Minibinder design against a Flavobacterium immunity protein

The target, immunity protein 19 of a Flavobacterium polymorphic toxin system, presents a chemically mixed site. Aromatic and aliphatic side chains lie among acidic ones, across both helices and loops, so a binder must cover greasy patches while accommodating the charges beside them. The starting design is a 71-residue minibinder with three helices and an N-terminal loop. All structures and binding outcomes here are model predictions, and experiments might show otherwise.

Target sequence: MKKENCYLEFGYFEDLNFEDLKFTFEKIKYSKNNSIETNDNYWLENFPKYSIEKFWFLDSDLKPNFKTADKTEFNWHFYSLIELLSINYGIEYIDLKKVDKNKGLLEYNPYEYPYGGIDGIVMFVKSFNSIPKIIDDGTSVYEINFETSEVFNITDLEDENKQNSSVEKFNAVKLLYKFANRFKQ

Starting binder: MSRDNFPGISEEQQEALEEIYDELLEYFEEEGLSPRESFRRAVEAMVEIGEESGIPENIIIQYLFALRRRR

The predicted pose of the binder on its target:
């Protein structure tokens, strides 16, 4: 596969928001590239308070000593985001740079990134008082709704049949669906 | 075993999802997939199962990565 960087284009309100995002991004990139084992306190120290405040924590989690987001389906779990961003399977963080006044670009290669991984990157940037706008996930380019973080494909009109073929590749999963039906009841 | 609440997923659903996740990983690894590919395939399957059960994708993703941290 030809290596063209995927990207997330975003707006930021203040230079400090970009600088904070860059600092934390470089920590994630460094830890991943060097296989550094990090603990939860490391991330509580390397995200700015205003970003951490936008996430929620489990009762069993190591928590900051300040108030954070309500535990709702609309807010993200902090350590789930950390795991998603830090997973050492395939994703490569390339660069985070200013590309115009109040506009930034995060470059990455998802290779075999787990399904749904772009939502984590979007939420990461959003948590730094920034506005994700466009994401290229390697297959499609999407415009991002700021308030909902929902995406809308703007350059790729892939056929629904290809998506159905993808489901067929997991035929053994149909047996596991039969097993799983117990919790739909 | 005590479980922390994940919004949008009942305690019973969390127990079932954890069981299914472990079984999917075992299944794909027994089929010869690498740990990376087994995880990717398991995540895709779990998202489909969750959506059929009314659990949004982003909630499933967060839960699976929380489980992964504990593994």
């Amino acid at each position: 596969m030809k290596k063209e960087n995927c990207y997330l284009e975003f707006g930021y309100f203040e230079d400090l928001n970009f600088e904070d995002l860059k600092f934390t991004f470089e920590k994630i990139k460094y830890s991943k590239n060097n296989s550094i084992e990090t603990n939860d306190n490391y991330w509580l120290e390397n995200f700015p308070k205003y970003s951490i405040e936008k996430f929620w924590f489990l009762d069993s989690d190591l928590k900051p000593n300040f108030k954070t987001a309500d535990k709702t389906e609309f807010n993200w779990h902090f350590y789930s985001l950390i795991e998603l961003l830090s997973i050492n399977y395939g994703i490569e963080y390339i660069d985070l740079k200013k590309v115009d006044k109040n506009k930034g670009l995060l470059e990455y290669n998802p290779y075999e990134y787990p399904y749904g991984g772009i939502d984590g990157i979007v939420m990461f940037v959003k948590s730094f008082n920034s506005i994700p706008k466009i994401i290229d996930d390697g297959t499609s380019v999407y415009e991002i709704n700021f308030e909902t973080s929902e995406v809308f494909n703007i350059t790729d009109l892939e056929d629904e049949n290809k998506q159905n073929s993808s489901v067929e590749k997991f035929n053994a999963v149909k047996l596991l669906y039969k097993f799983a039906n117990r919790f739909k009841q | 075993m005590s479980r922390d609440n994940f919004p949008g997923i009942s305690e019973e659903q969390q127990e079932a999802l954890e069981e299914i996740y472990d079984e999917l990983l075992e299944y794909f690894e027994e089929e010869g997939l690498s740990p990376r590919e087994s995880f990717r395939r398991a995540v895709e399957a779990m998202v489909e199962i969750g959506e059929e059960s009314g659990i949004p994708e982003n909630i499933i993703i967060q839960y699976l990565f929380a489980l992964r941290r504990r593994r």

The starting binder is the first lead. Residues belong to the binder unless identified as the target's.

Round 1. Were the binder to take on D4F, P7F, A16E and F65P, the predicted result would be a large loss of binding. The variant has no reliable pose. In the current lead, Asp4 hydrogen-bonds to target Ser60, Pro7 rests against target Trp56, Ala16 meets target Phe183, and Phe65 covers target Ser80, Glu83 and Leu84. Proline could disrupt helix 3, though any of these changes may contribute.

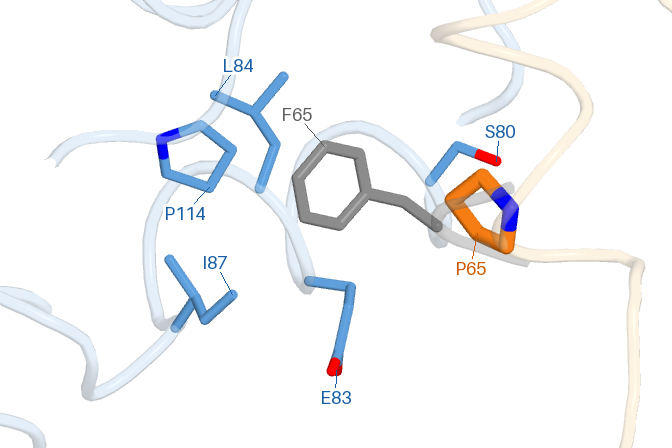
F65P, laid onto the earlier pose near target Ser80, Glu83 and Leu84, with the old side chain gray, the new one orange and target residues blue. Dashes in these pictures mark polar contacts in a single prediction; the text counts only contacts that most of the models share.

Round 2. The F6L, P7K, E23W and E37K variant, set against the current lead, is a far weaker predicted binder. It cannot be placed with confidence. Loop residues Phe6 and Pro7 normally share target Trp56, so losing both rings plausibly loosens that patch. Glu23 lay against target Phe179, while Glu37 had no lasting contact.

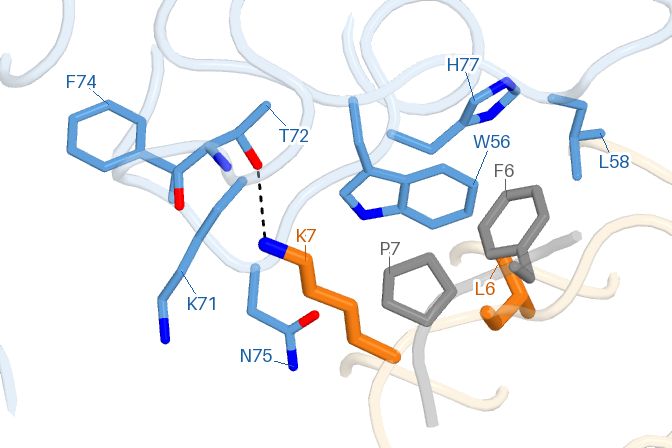
F6L and P7K near target Trp56, Leu58, Lys71 and His77.

Round 3. Computationally, the binder carrying F65R and A66S binds very unfavorably compared with the current lead. No dependable pose emerges. Ala66 only grazed target His77 and Ser80, so the likelier cause is a charge replacing the helix 3 ring beside target Leu84.

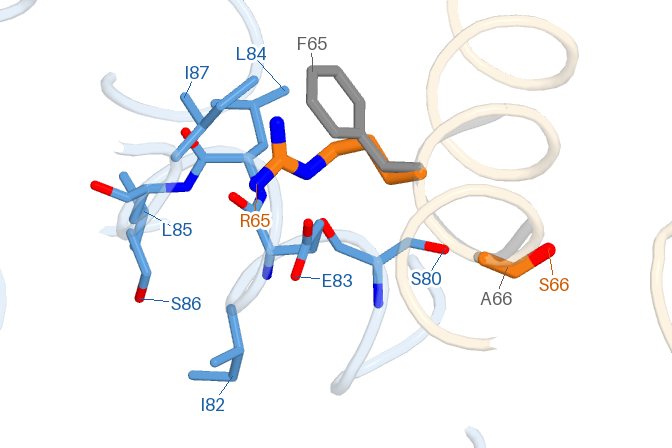
F65R and A66S, laid onto the earlier pose near target Ser80, Glu83 and Leu84.

Round 4. Modelling Y27N, R40N, S53F and R68E suggests essentially unchanged binding. Asn40 hydrogen-bonds to target Glu112, which Arg40 lay against, and reaches target Tyr115. Glu68 gives up the salt bridge to target Glu83, but the pose shifts and Arg69 forms one, perhaps compensating. Positions 27 and 53 make no steady contact before or after. The changes are not kept.

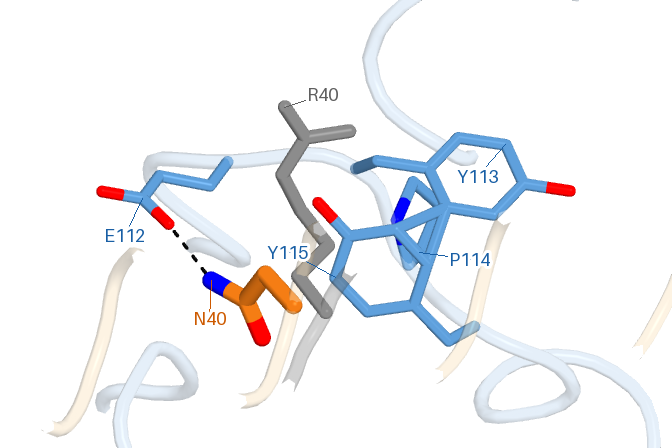
R40N near target Glu112 and Tyr115.

Round 5. Were the binder to take on I20L and R36Q, the expected result would be improved binding. In helix 1, Ile20 met target Phe179 and Phe183, whereas Leu20 only brushes target Ala180. In helix 2, Gln36 stays against target Tyr89 but drops the salt bridge to target Glu112. These thinner contacts do not explain the gain. Both changes carry forward into the current lead.

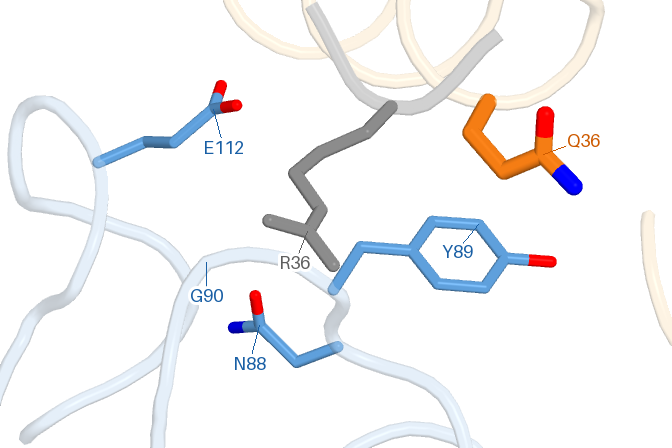
R36Q near target Tyr89 and Glu112.

Round 6. The E23Q, A45F, I49A and Q62S variant is predicted to be a much weaker binder than the current lead. Phe45 reaches target Ala172 and Leu176, and Gln23 grazes target Phe179, but Ala49 loses target Tyr177. Ser62 hydrogen-bonds to target Ser80 yet lacks glutamine's reach to target Trp76 and the backbone of target His77. The pose shifts, Asp4 loses backbone hydrogen bonds and Phe6 leaves target Trp56, suggesting a disturbance that spreads to the loop.

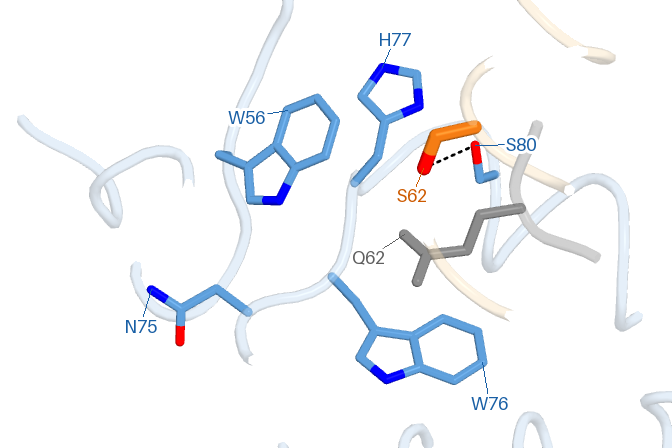
Q62S near target Trp76, His77 and Ser80.

Round 7. Computationally, the binder with L17H, L20A, R41M and R69E fares far worse than the current lead. Its pose is uncertain. Leu17 lay against target Phe183, while Leu20 and Arg41 offered little direct contact. Arg69, at the end of helix 3, paired with target Asp40 beside target Glu83, so a glutamate there would probably be repelled.

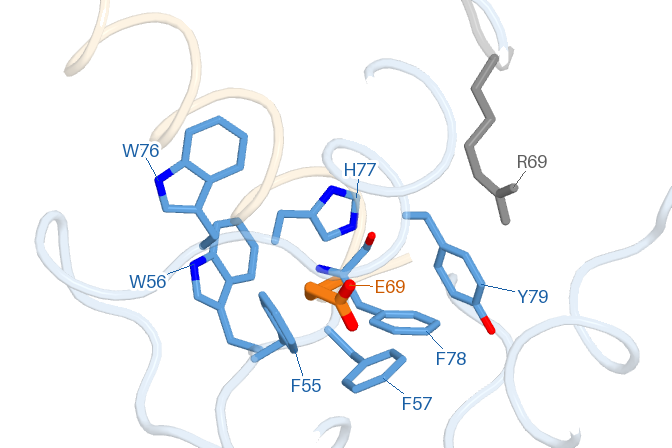
R69E, laid onto the earlier pose near target His77, Phe78 and Tyr79.

Round 8. Modelling F6Y and R69I suggests much poorer binding. Tyr6 keeps target Trp56 and Leu58, and hydrogen-bonds to target His77 where phenylalanine simply packed. Ile69 still touches target Tyr79 and Glu83 but cannot form the salt bridge to target Asp40. That lost pairing is a plausible cause, although the added hydroxyl may also cost something.

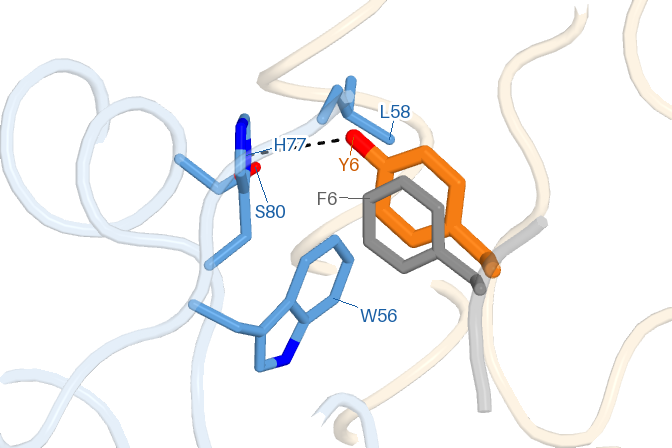
F6Y near target Trp56, Leu58 and His77.

Round 9. Were the binder to take on E52D and I55S, the predicted result would be a loss of binding. Asp52 brushes target Lys184, as Glu52 did, and Ser55 grazes target Phe183 where Ile55 had no steady partner. Elsewhere, Leu20 gains target Phe179, but Arg40 loses its salt bridge to target Glu112. The effect may be indirect, through the end of helix 2 and the following loop.

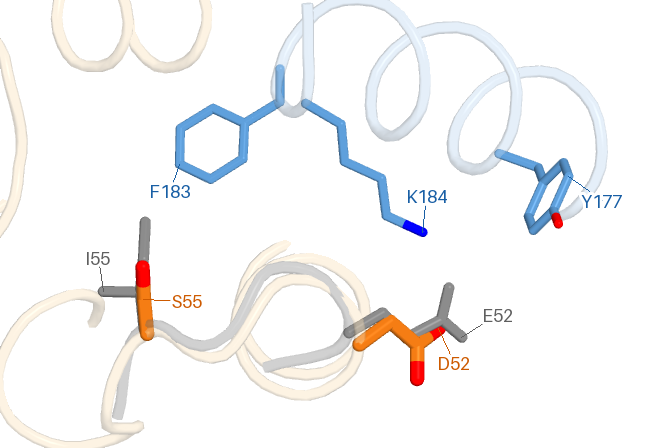
E52D and I55S near target Tyr177, Phe183 and Lys184.

Round 10. The R40H and F65K variant, set against the current lead, is a much weaker binder in the model. It finds no convincing pose. Histidine is poorly suited to replace Arg40's salt bridge with target Glu112. Lysine, like arginine earlier, puts a charge where Phe65 covered target Leu84 and Ile87, and the nearby target Glu83 apparently does not make up for it.

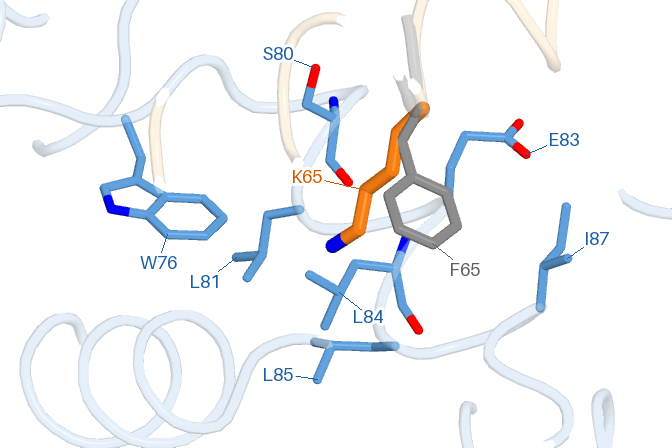
F65K, laid onto the earlier pose near target Glu83, Leu84 and Ile87.

Round 11. Computationally, the binder carrying F6P and F65Y compares very poorly with the current lead. Pro6 barely reaches target Trp56 and abandons target Leu58 and His77. Tyr65 retains target Ser80, Glu83 and Leu84, though not Ile87. The pose shifts, and Leu24 leaves target Leu176. Losing the loop's aromatic ring looks like the greater injury.

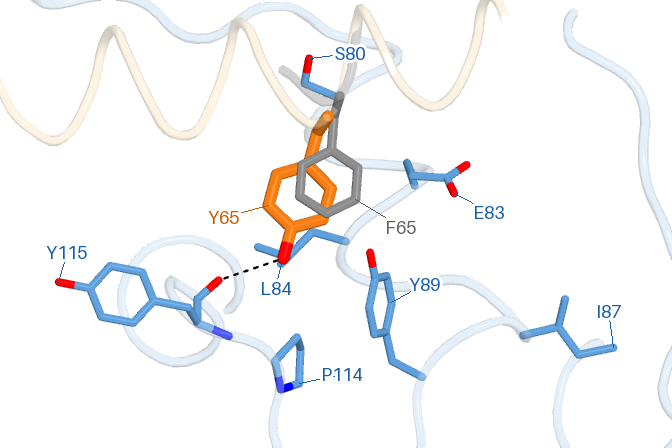
F65Y near target Ser80, Glu83, Leu84 and Ile87.

Round 12. Modelling R41Y, E52Q, S53I and F65Y suggests better binding. Tyr41 in helix 2 meets target Phe170, an aromatic pairing where arginine had no lasting contact. Gln52 and Ile53 move from the edge of target Lys184 to graze target Ala180 and Phe183, and the shifted pose returns Leu20 to target Phe179. Tyr65 has the same partners as in round 11, which points to F6P as the trouble there. Broader hydrophobic coverage may explain the gain, but no single change can be credited. All four join the current lead.

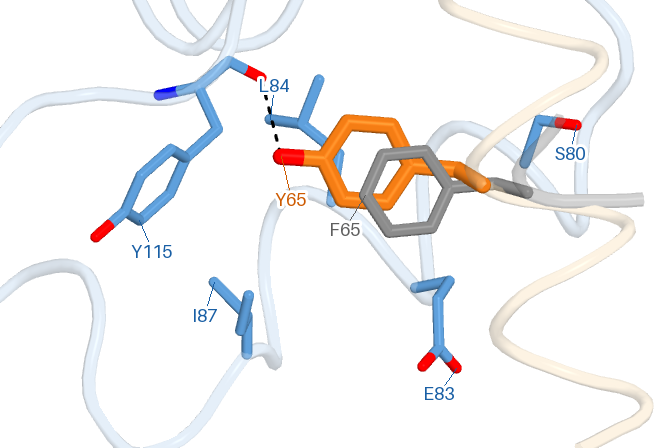
F65Y beside target Ser80, Glu83, Leu84 and Tyr115.

Round 13. Were the binder to take on I9L and R40F, a large loss of binding would be expected. Position 9 has no steady target contact either way. Phe40 lies against target Tyr89 instead of Arg40's partner, target Tyr115. Meanwhile Phe6, Pro7 and Ile59 lose target His77, Thr72 and Glu73, respectively, so either change may unsettle the way the binder sits.

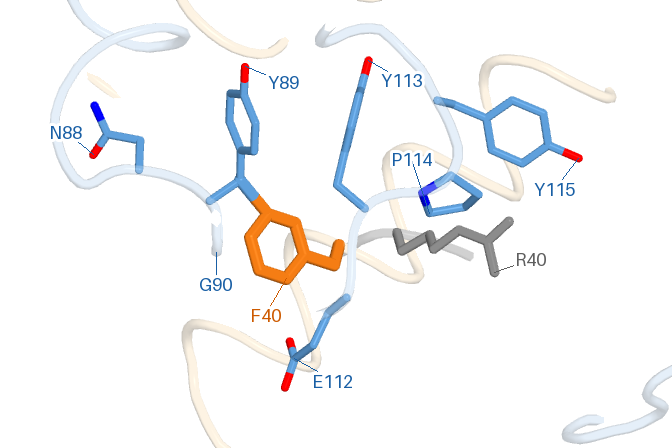
R40F near target Tyr89, Glu112 and Tyr115.

Round 14. The R3T, Q36M, Y65A and R69L variant is a far weaker predicted binder than the current lead. Thr3 loses arginine's faint loop contacts, and Met36 trades target Tyr89 for Glu112. Ala65 keeps tyrosine's neighbors but offers them much less surface. Leu69 retains target Glu83 while losing target Tyr79 and the Asp40 salt bridge. New contacts from Arg40, Ile61 and Arg68 apparently cannot offset these losses.

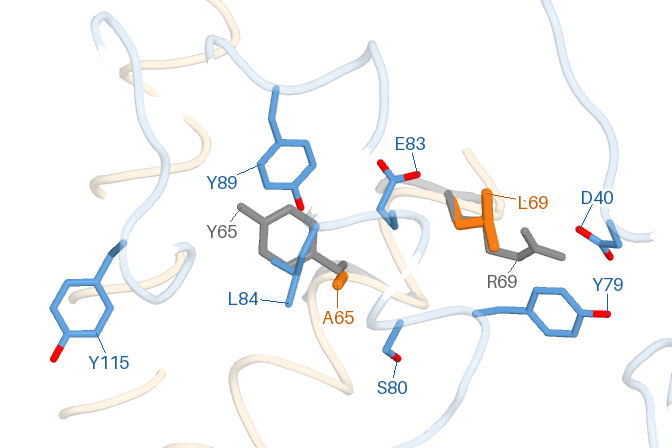
Y65A and R69L near target Asp40, Tyr79, Glu83 and Leu84.

Round 15. Computationally, the binder carrying F6Y, E19G, F28M and R69N falls far behind the current lead. Gly19 and Asn69 forfeit the salt bridges to target Arg182 and Asp40. Met28 leaves target Phe170, Tyr6 loses target His77, and the pose shifts. Glycine may also destabilize helix 1, leaving several possible causes.

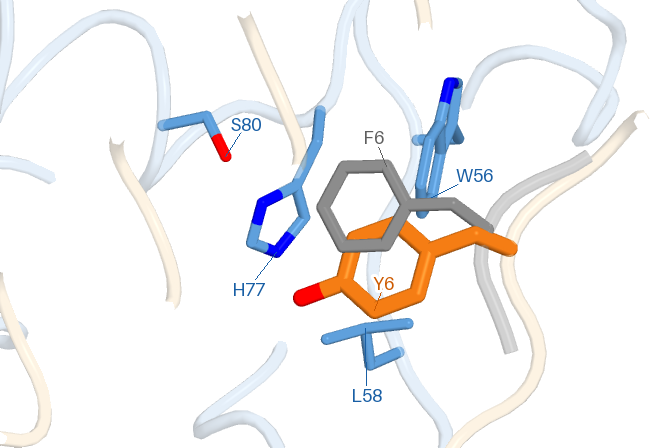
F6Y beside target Trp56, Leu58 and His77.

Round 16. Modelling R40F and P56K suggests sharply poorer binding. The pose is unresolved. Arg40 lay against target Tyr115, while Pro56 only skimmed target Glu73 but may shape the turn into helix 3. A second large drop with R40F raises suspicion of a bulky nonpolar group near target Glu112.

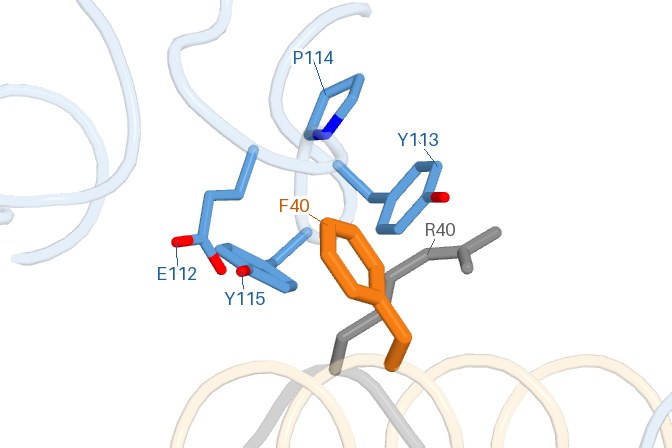
R40F, laid onto the earlier pose near target Glu112 and Tyr115.

Round 17. Were the binder to take on I61V and R69V, the predicted result would be weaker binding. In helix 3, Val61 touches target Tyr115 instead of Gly116. Val69 keeps target Glu83 but loses target Tyr79 and the Asp40 salt bridge. The drop is milder than with other Arg69 replacements, so their companion changes or the particular side chain probably matter too.

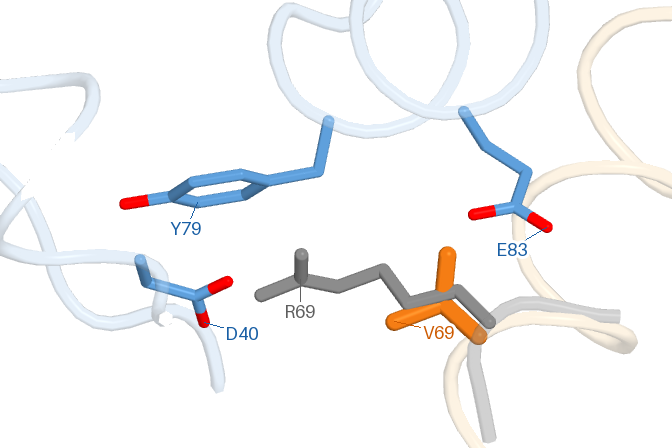
R69V near target Asp40, Tyr79 and Glu83.

Round 18. The R40L, A45I, I59R and Y65F variant, set against the current lead, is a much weaker computed binder. No trustworthy pose is found. Leu40 again puts a nonpolar group where arginine met target Tyr115, Ile45 may crowd target Leu176, and Arg59 replaces an isoleucine lying against target Glu73. Phe65 served in earlier leads, making it the least likely cause.

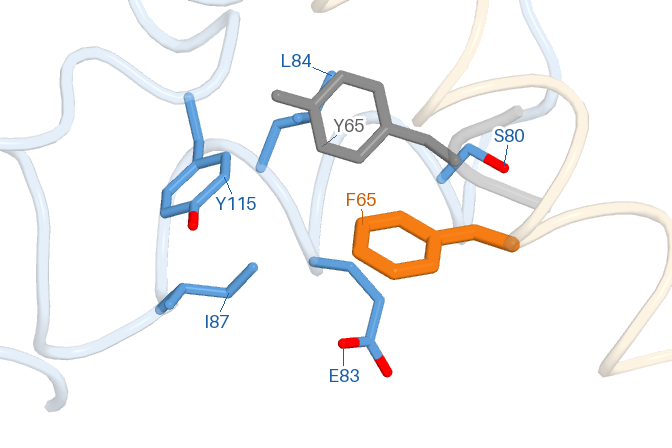
Y65F near target Ser80, Glu83, Leu84 and Ile87.

The best design comes from round 12 and carries I20L, R36Q, R41Y, E52Q, S53I and F65Y. It is predicted to bind better than the starting design, with a confidently modelled interface.

Final binder: MSRDNFPGISEEQQEALEELYDELLEYFEEEGLSPQESFRYAVEAMVEIGEQIGIPENIIIQYLYALRRRR

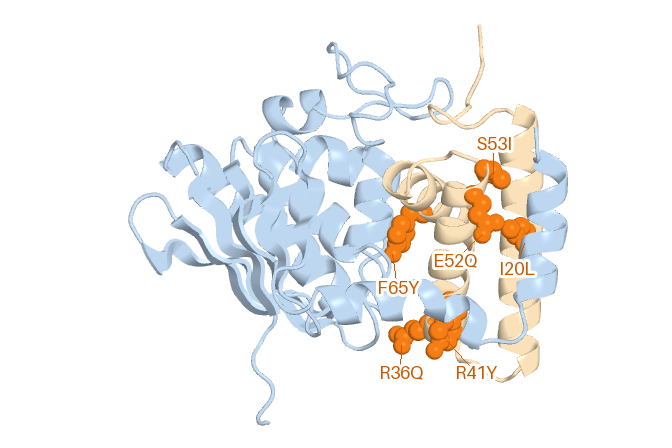
The final complex, with the target pale blue, the binder pale orange and side chains that differ from the start as orange spheres.

Because changes always come in groups, the lessons for individual positions are inferences. On helix 3, the predictions favor an aromatic ring at 65, phenylalanine or tyrosine, over target Ser80, Glu83 and Leu84. They also favor Arg69 paired with target Asp40, and Gln62 reaching target Trp76 and the backbone of target His77. In the N-terminal loop, they favor Phe6 and Pro7 against target Trp56, with Asp4 hydrogen-bonding alongside.

On helices 1 and 2, the favored arrangement has Phe28 and Tyr41 against target Phe170, Leu20, Ala45 and Ile49 along the target's Leu176 to Ala180 stretch, and Glu19 paired with target Arg182. Position 40 appears to suit a polar side chain such as arginine or asparagine. Salt bridges are not all equal, since those from Arg36 and Arg68 can go without a net predicted cost.

The predictions argue against proline, alanine or a positive charge at 65, nonpolar residues or histidine at 40, and replacing Phe6 or Arg69.